Design review of a minibinder against SCO1

The surface covered by this 65-residue helical minibinder lay on SCO1 from Betaproteobacteria, across neighbouring helices and a proline-containing loop. It mixed aromatic and aliphatic side chains with polar and charged ones. All structures and binding changes here were computed from predicted interfaces, and none was measured.

Target sequence: MLSVTRTFLLSAIALATLAACQPKEEAKEASSAPAASAAPAASGESTAKAQARGTDMRKEDIGGDFTLTDGDGKPFSLSDLKGKVVILSFGYTHCPDVCPTELLTYSDTLKQLGDQAKDVKVVFVSIDPERDTPEVIGKYAKQFNPDFIGLTATGDQSLPVIKQQYRVVSAKVNQKEDSENYLVDHSSGAYLIDKNGEVAIFSPYGSEPETIAADVKTLL

Starting binder: DIEIFEMIFLNIYRFFKENPEKADRYRRERRFLKERKEEYRKEAGDDPEKREFLEMIEEFLRRYR

Structure prediction before any mutation:
Amino acid sequence: MLSVTRTFLLSAIALATLAACQPKEEAKEASSAPAASAAPAASGESTAKAQARGTDMRKEDIGGDFTLTDGDGKPFSLSDLKGKVVILSFGYTHCPDVCPTELLTYSDTLKQLGDQAKDVKVVFVSIDPERDTPEVIGKYAKQFNPDFIGLTATGDQSLPVIKQQYRVVSAKVNQKEDSENYLVDHSSGAYLIDKNGEVAIFSPYGSEPETIAADVKTLL
Amino acid sequence: DIEIFEMIFLNIYRFFKENPEKADRYRRERRFLKERKEEYRKEAGDDPEKREFLEMIEEFLRRYR
Repeated sequence: MLSVTRTFLLSAIALATLAACQPKEEAKEASSAPAASAAPAASGESTAKAQARGTDMRKEDIGGDFTLTDGDGKPFSLSDLKGKVVILSFGYTHCPDVCPTELLTYSDTLKQLGDQAKDVKVVFVSIDPERDTPEVIGKYAKQFNPDFIGLTATGDQSLPVIKQQYRVVSAKVNQKEDSENYLVDHSSGAYLIDKNGEVAIFSPYGSEPETIAADVKTLL
Repeated sequence: DIEIFEMIFLNIYRFFKENPEKADRYRRERRFLKERKEEYRKEAGDDPEKREFLEMIEEFLRRYR
């Protein structure tokens, strides 16, 4: 495994003109899909020094239960987390920029919640199951916090259905003859899911841990 | 797992080499790397390949403060 990592390092350096994962706000502006209308309501532009709270999603027809595969290769359903608040985010392990930032932000959010963090779970769902095997996504999530849950689609599990339920937009970019050197444009930010499994708040990319913690506390 | 951490570092490293002007915005990533670097040092021991990788992390952190 160290040899594989060194080979990856050398290959990445030798090929290193690949762009980073695109900012989700550009993808949202370019997208005319009607399903994502609630997500664009993030007001980060209006408060240069202070962070606006997340968007109330309770009136939207968004979300729902799903079953994916966890890092141990076992089925895992969102409904297994009823009774807890869930911070649900979509991304992938080859994302160089947005995903590490979000996951580190959610780890800091749990730290700010202190003892209340025991009633909160962070779930990271792969939008790139071709590369993100259960073991890979599970270990990836846990690098940012040992309590994080990484999930990916396997077998008959349908990522497209889940993306539709959550109004997630994603598409491969820069994929040409080299199928391993592609990026994925995708929706960023997190769905804050209440203890009944309903999407309550959308927390946009770039939210500070304090802001997310305040939103999570309203659902505890 | 050390291999997943190495992958995460390489993704971050490549991105900041291509976008050095954004480095100031990613304080959490730099903190993450500083903390995990110490765990990596312990796991590297005298392994020459891992020690070479550790030097790469340290050089990155010096360059992109």

Each mutant was made from the reference, the best binder up to that point, and compared with it.

The first mutant combined Asp1 to Tyr with Met56 to Ala. Asp1 had formed a salt bridge with target Lys139 and a backbone hydrogen bond to target Gln143, while Met56, in helix 3, had no steady target contact. Binding was expected to decrease. No reliable pose emerged, and neither mutation could be blamed alone.

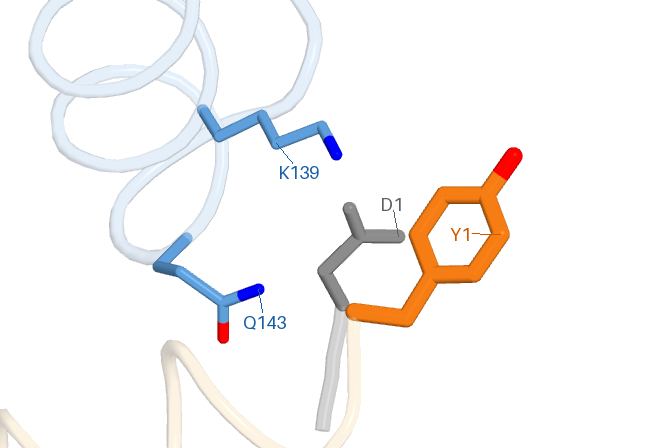
Asp1 to Tyr, overlaid on the earlier pose near target Lys139 and Gln143, with the old side chain gray, the new one orange and target residues blue. Each close-up shows one of several predicted models, with close polar atoms joined by dashes; the text counts only contacts that most of the models share.

Phe32 to Trp changed a helix 2 residue that had rested against target Leu104. With it included, the binder was predicted to outbind the reference, and the mutation was kept. Trp32 retained that contact and reached target Gln143, hydrogen bonding to its backbone. The larger ring probably spanned the two target helices better.

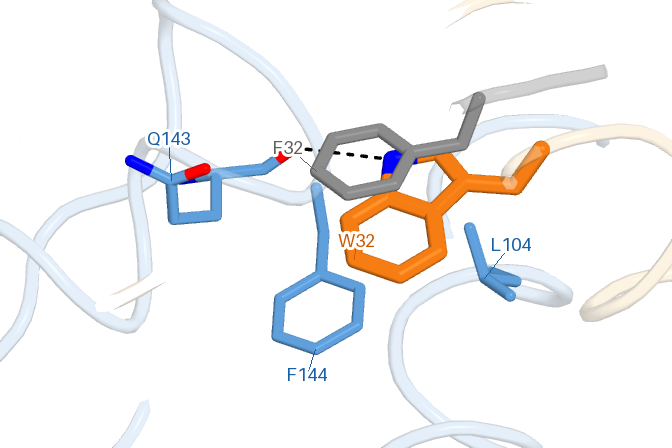
Phe32 to Trp, with target Leu104, Gln143 and Phe144.

Glu29 to Val replaced a helix 2 residue that had touched target Pro100 and Leu104 and hydrogen bonded to target Thr101. It appeared beneficial to modelled binding and was carried forward. Valine lost the hydrogen bonds but kept both nonpolar partners, which may have suited it better than a charge. As the pose moved, binder Tyr26 bonded to target Asp97, and binder Trp32 traded its hydrogen bond for contact with target Phe144.

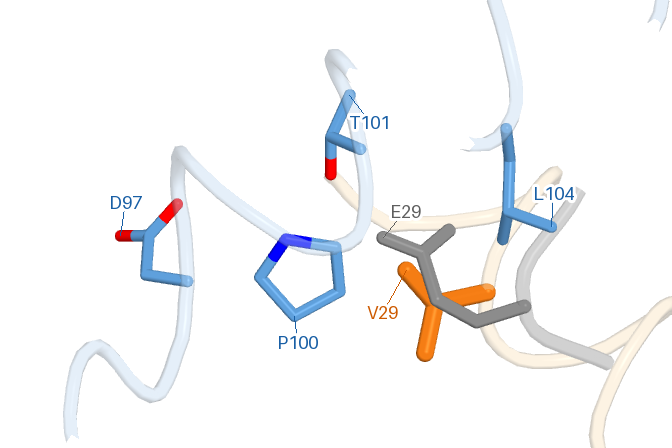
Glu29 to Val, with target Asp97, Pro100, Thr101 and Leu104.

Phe15 to Tyr added a hydroxyl to a helix 1 ring lying on target Pro96 and Asp97. Predicted binding was probably indistinguishable from the reference, so Phe15 stayed. Tyrosine added a hydrogen bond to target Asp97, perhaps only repaying the cost of displacing water.

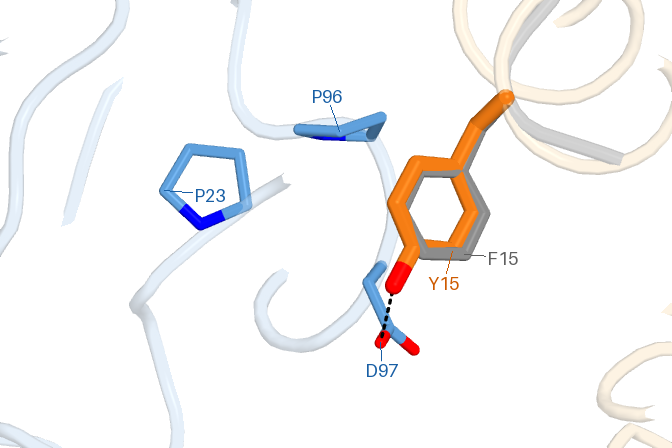
Phe15 to Tyr, overlaid on the new pose, with target Pro23, Pro96 and Asp97.

Tyr26 to Met removed a helix 2 ring that had touched and hydrogen bonded to target Asp97. The mutant gained predicted affinity and became the reference. Met26 kept the contact without the bond, and binder Arg27 lost a salt bridge to target Glu208 in the shifted pose. These contacts did not explain the gain.

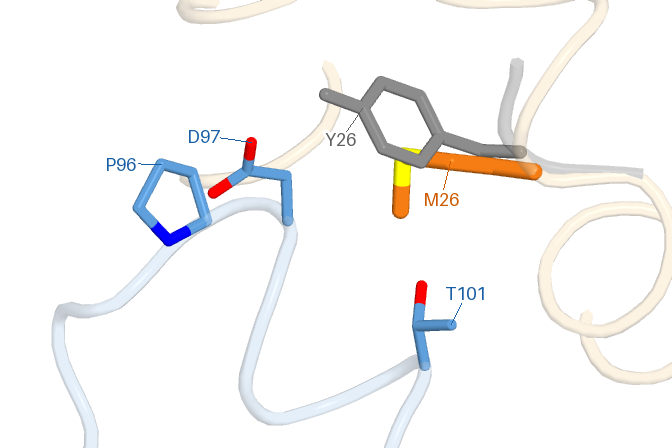
Tyr26 to Met, with target Pro96, Asp97 and Thr101.

Asp24 to Ser altered a helix 2 position with no lasting target contact. With serine in place, the binder matched the reference in the prediction, and Asp24 was retained. Serine likewise found no partner, which probably explained the indifference.

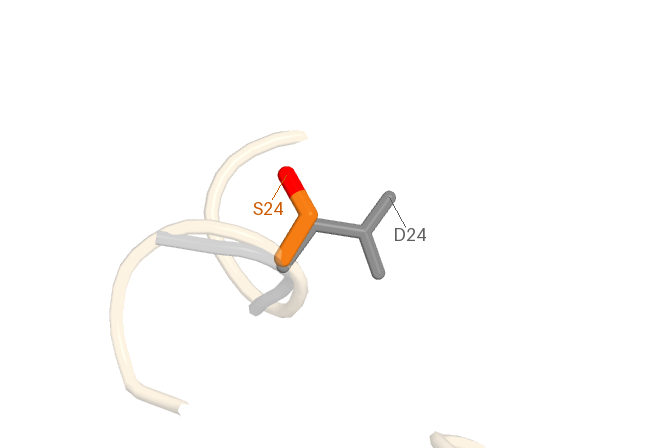
Asp24 to Ser, with no target residue near enough to draw.

Phe5 to Trp and Ile8 to Met came together in helix 1. Phe5 had grazed target Gln143, whereas Ile8 had nestled against target Tyr140, Gln143 and Phe144. Binding was expected to fall sharply. Both new residues kept those partners, but binder Asp1 and Asn11 lost their hydrogen bonds to target Gln143 and Thr93, respectively. Either mutation might have disturbed the seating of the helix.

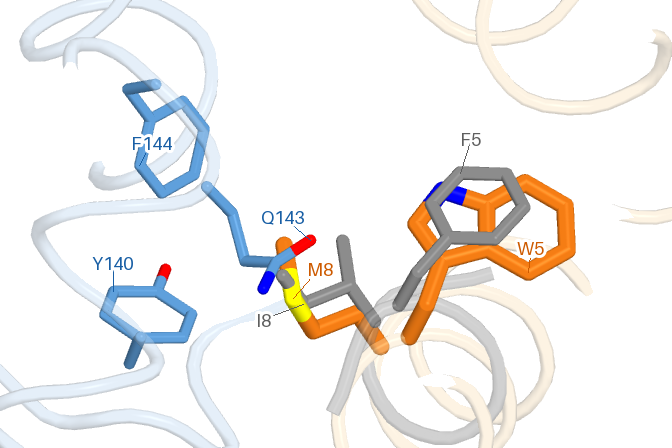
Ile8 to Met and Phe5 to Trp, with target Tyr140, Gln143 and Phe144.

Ile4 to Val and Ile12 to Val shortened two helix 1 side chains. Ile4 had contacted target Val136, Lys139, Tyr140 and Gln143, while Ile12 only brushed target Pro96. With both included, the binder was predicted to underperform the reference. Val4 no longer reached target Val136 or Gln143, and binder Asn11 lost its bond to target Thr93. Shorter reach at position 4 was a plausible cause, though it was not isolated.

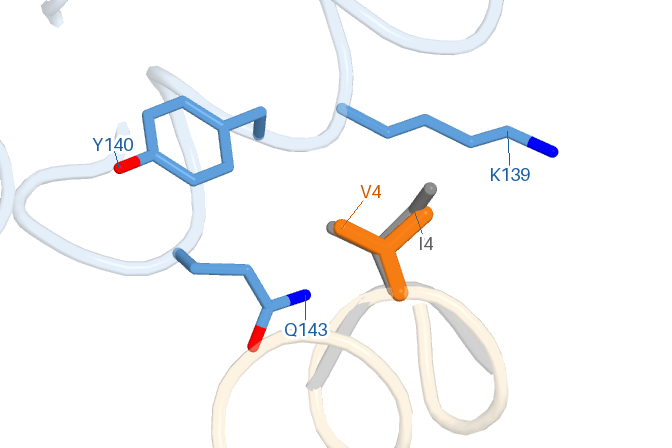
Ile4 to Val, overlaid on the new pose, with target Lys139, Tyr140 and Gln143.

Trp32 to Glu put an acid where the ring had lain across target Leu104, Gln143 and Phe144. It appeared highly detrimental to computed binding. Glutamate touched only the leucine, and binder Val29 lost target Thr101. A new bond from binder Arg36 to the backbone of target Gln143 apparently could not replace the nonpolar coverage.

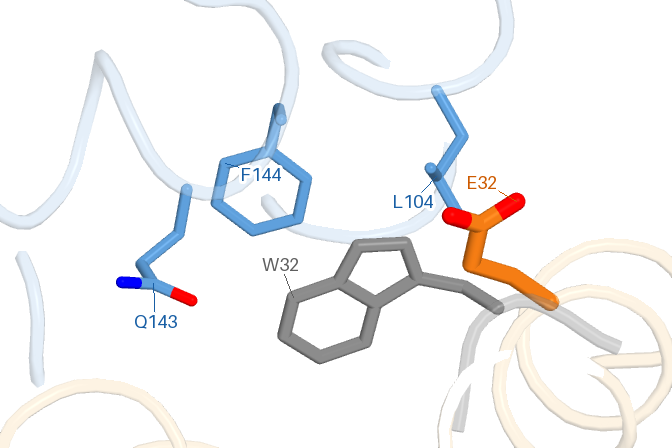
Trp32 to Glu, with target Leu104, Gln143 and Phe144.

Ile4 to Pro changed the residue seated among target Val136, Lys139, Tyr140 and Gln143. The prediction flagged it as probably much looser than the reference. Proline lost the valine and tyrosine, and binder Asp1 lost its hold on target Lys139 and Gln143. Proline's compact ring and missing amide hydrogen may have impaired both packing and the start of helix 1.

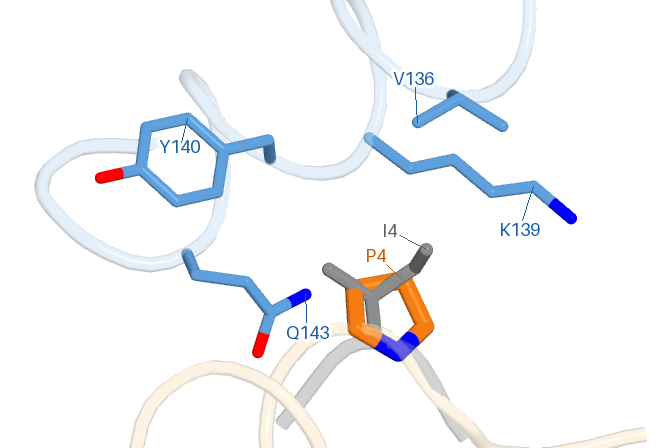
Ile4 to Pro, with target Val136, Lys139, Tyr140 and Gln143.

Ile8 to Tyr introduced a ring where isoleucine had met target Tyr140, Gln143 and Phe144. The mutant lost a great deal of predicted affinity. Its pose was too uncertain to assign contacts, but tyrosine may have been too bulky for the site.

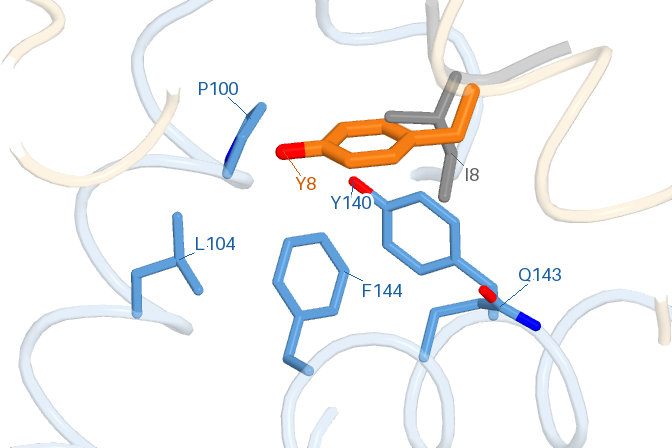
Ile8 to Tyr, with target Pro100, Leu104, Tyr140, Gln143 and Phe144.

Phe15 to Tyr returned alongside Phe16 to Leu in helix 1. Phe15 had lain on target Pro96 and Asp97, and Phe16 had no steady target partner. With both in place, the binder was computed to outperform the reference, and both were kept. Neither position changed its contacts, leaving the gain unexplained. Tyr15 alone had been neutral, but in an earlier reference, so Leu16 could not take sole credit.

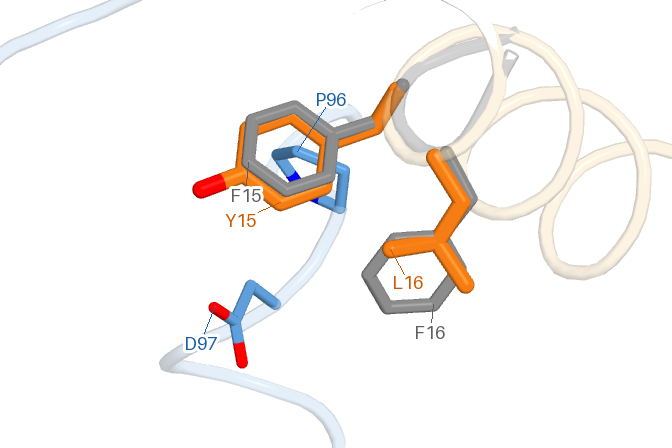
Phe15 to Tyr and Phe16 to Leu, overlaid on the new pose, with target Pro96 and Asp97.

Met56 to Phe enlarged a helix 3 residue outside the interface. Binding was expected to decrease greatly. Phe56 also made no steady target contact, but the pose moved and binder Arg28 came off target Pro209. The rigid ring may have upset the packing of the binder's own helices.

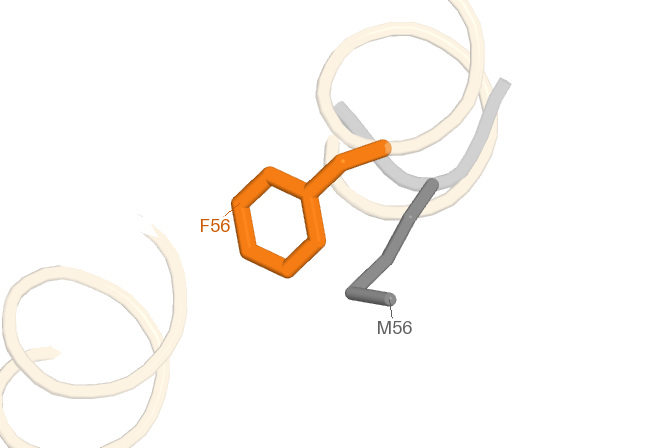
Met56 to Phe, overlaid on the new pose, with no target residue in range.

Asp1 to Leu replaced the terminal residue, whose only contact in this reference was a backbone hydrogen bond to target Gln143. With leucine included, the binder was predicted to trail the reference by far. The bond survived in a shifted pose, so the contacts offered no explanation. Aspartate may have capped helix 1 or complemented the charge of target Lys139.

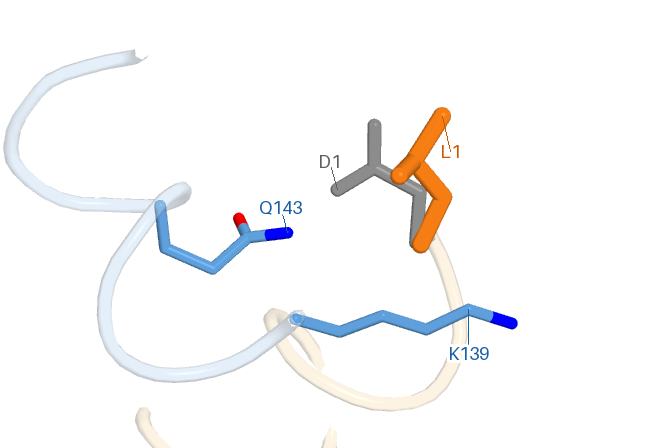
Asp1 to Leu, overlaid on the new pose, with target Lys139 and Gln143.

Glu55 to Ile removed a helix 3 charge that had no regular target contact. It appeared inconsequential for modelled binding and was not kept. Ile55 also stayed off the target, probably explaining the result, although binder Tyr15 gained a hydrogen bond to target Asp97.

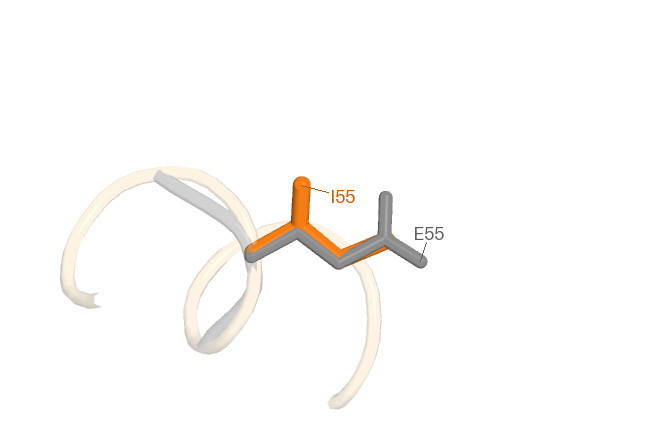
Glu55 to Ile, overlaid on the new pose, with no target residue in range.

Trp32 to Ile exchanged the ring covering target Leu104, Gln143 and Phe144 for a branched aliphatic chain. The prediction flagged it as probably far looser than the reference. Like glutamate, isoleucine reached only the leucine, and binder Val29 again lost target Thr101. This suggested that the position needed breadth as well as hydrophobicity.

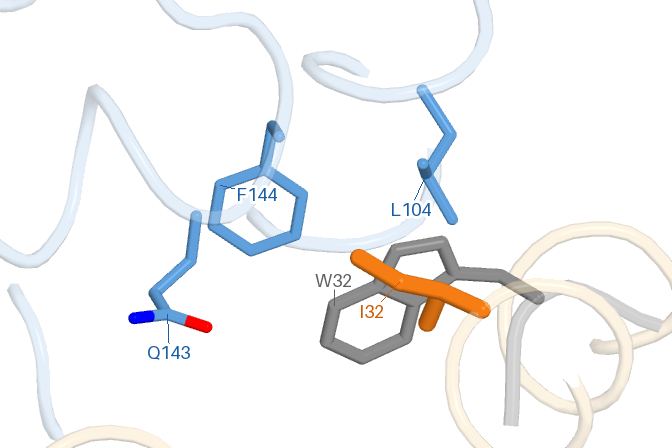
Trp32 to Ile, with target Leu104, Gln143 and Phe144.

Ile57 to Leu moved the branch point of a helix 3 side chain with no stable target contact. The mutant kept its predicted affinity, and Ile57 stayed. Leucine added no contact and presumably filled the same role in the fold.

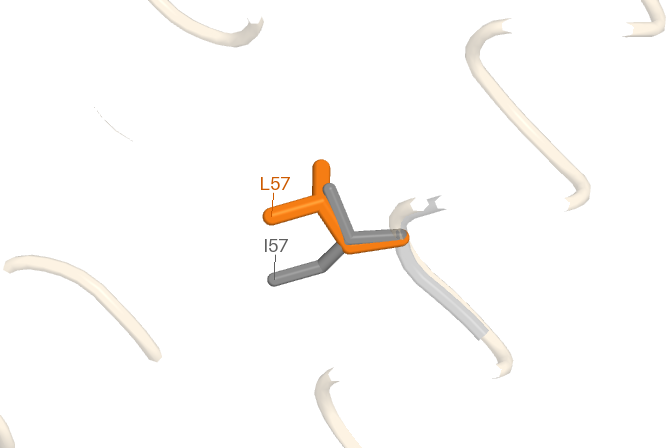
Ile57 to Leu, with no target residue near enough to draw.

Asp1 to His placed an imidazole on the residue whose backbone bonded to target Gln143. With histidine in place, the binder underperformed the reference in the prediction. The bond again persisted, so lost charge or helix capping remained a possible cause that the contacts could not confirm.

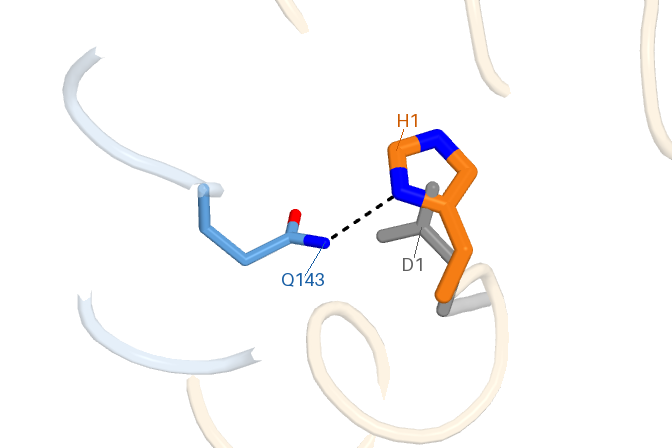
Asp1 to His, with target Gln143.

The best design overall carried Phe15 to Tyr, Phe16 to Leu, Tyr26 to Met, Glu29 to Val and Phe32 to Trp. It was predicted to bind far better than the start, with a confidently modelled interface.

Final binder: DIEIFEMIFLNIYRYLKENPEKADRMRRVRRWLKERKEEYRKEAGDDPEKREFLEMIEEFLRRYR

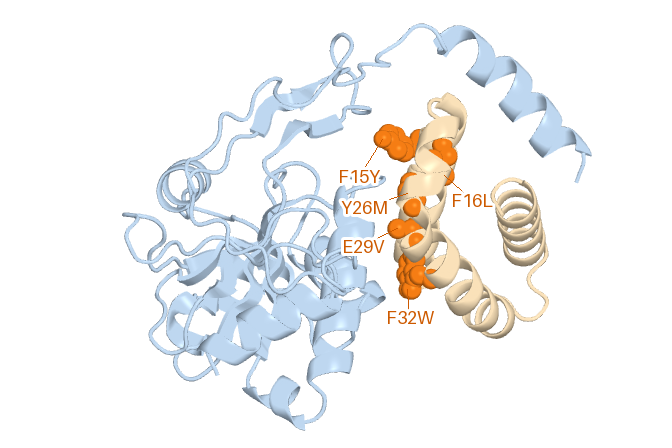
The final complex, with the target pale blue, the binder pale orange and side chains that differ from the start as orange spheres.

The predictions favored closely fitted nonpolar side chains on this target. On binder helix 1, these were Ile4 and Ile8, against the target helix bearing Tyr140, Gln143 and Phe144. On helix 2, they were a small Val29 beside target Pro100 and Leu104, and a broad Trp32 stretching from target Leu104 to Phe144. At the target's Pro96 and Asp97 loop, they favored binder Met26 over tyrosine, and Tyr15 when accompanied by Leu16. Aspartate remained the preferred first residue. Binder Asn11 bonded to the backbone of target Thr93, Arg28 and Arg31 paired with target Asp108, and Arg28 also with target Glu208, though none of these was mutated.

The predictions argued against proline at binder position 4, tyrosine at 8, smaller side chains at 32, and phenylalanine at 56, even though that position lay outside the interface. The mutations tried at 24, 55 and 57 made little difference. Hydrogen bonds were a poor guide to predicted affinity, which could stay level when one was added and rise when one was removed.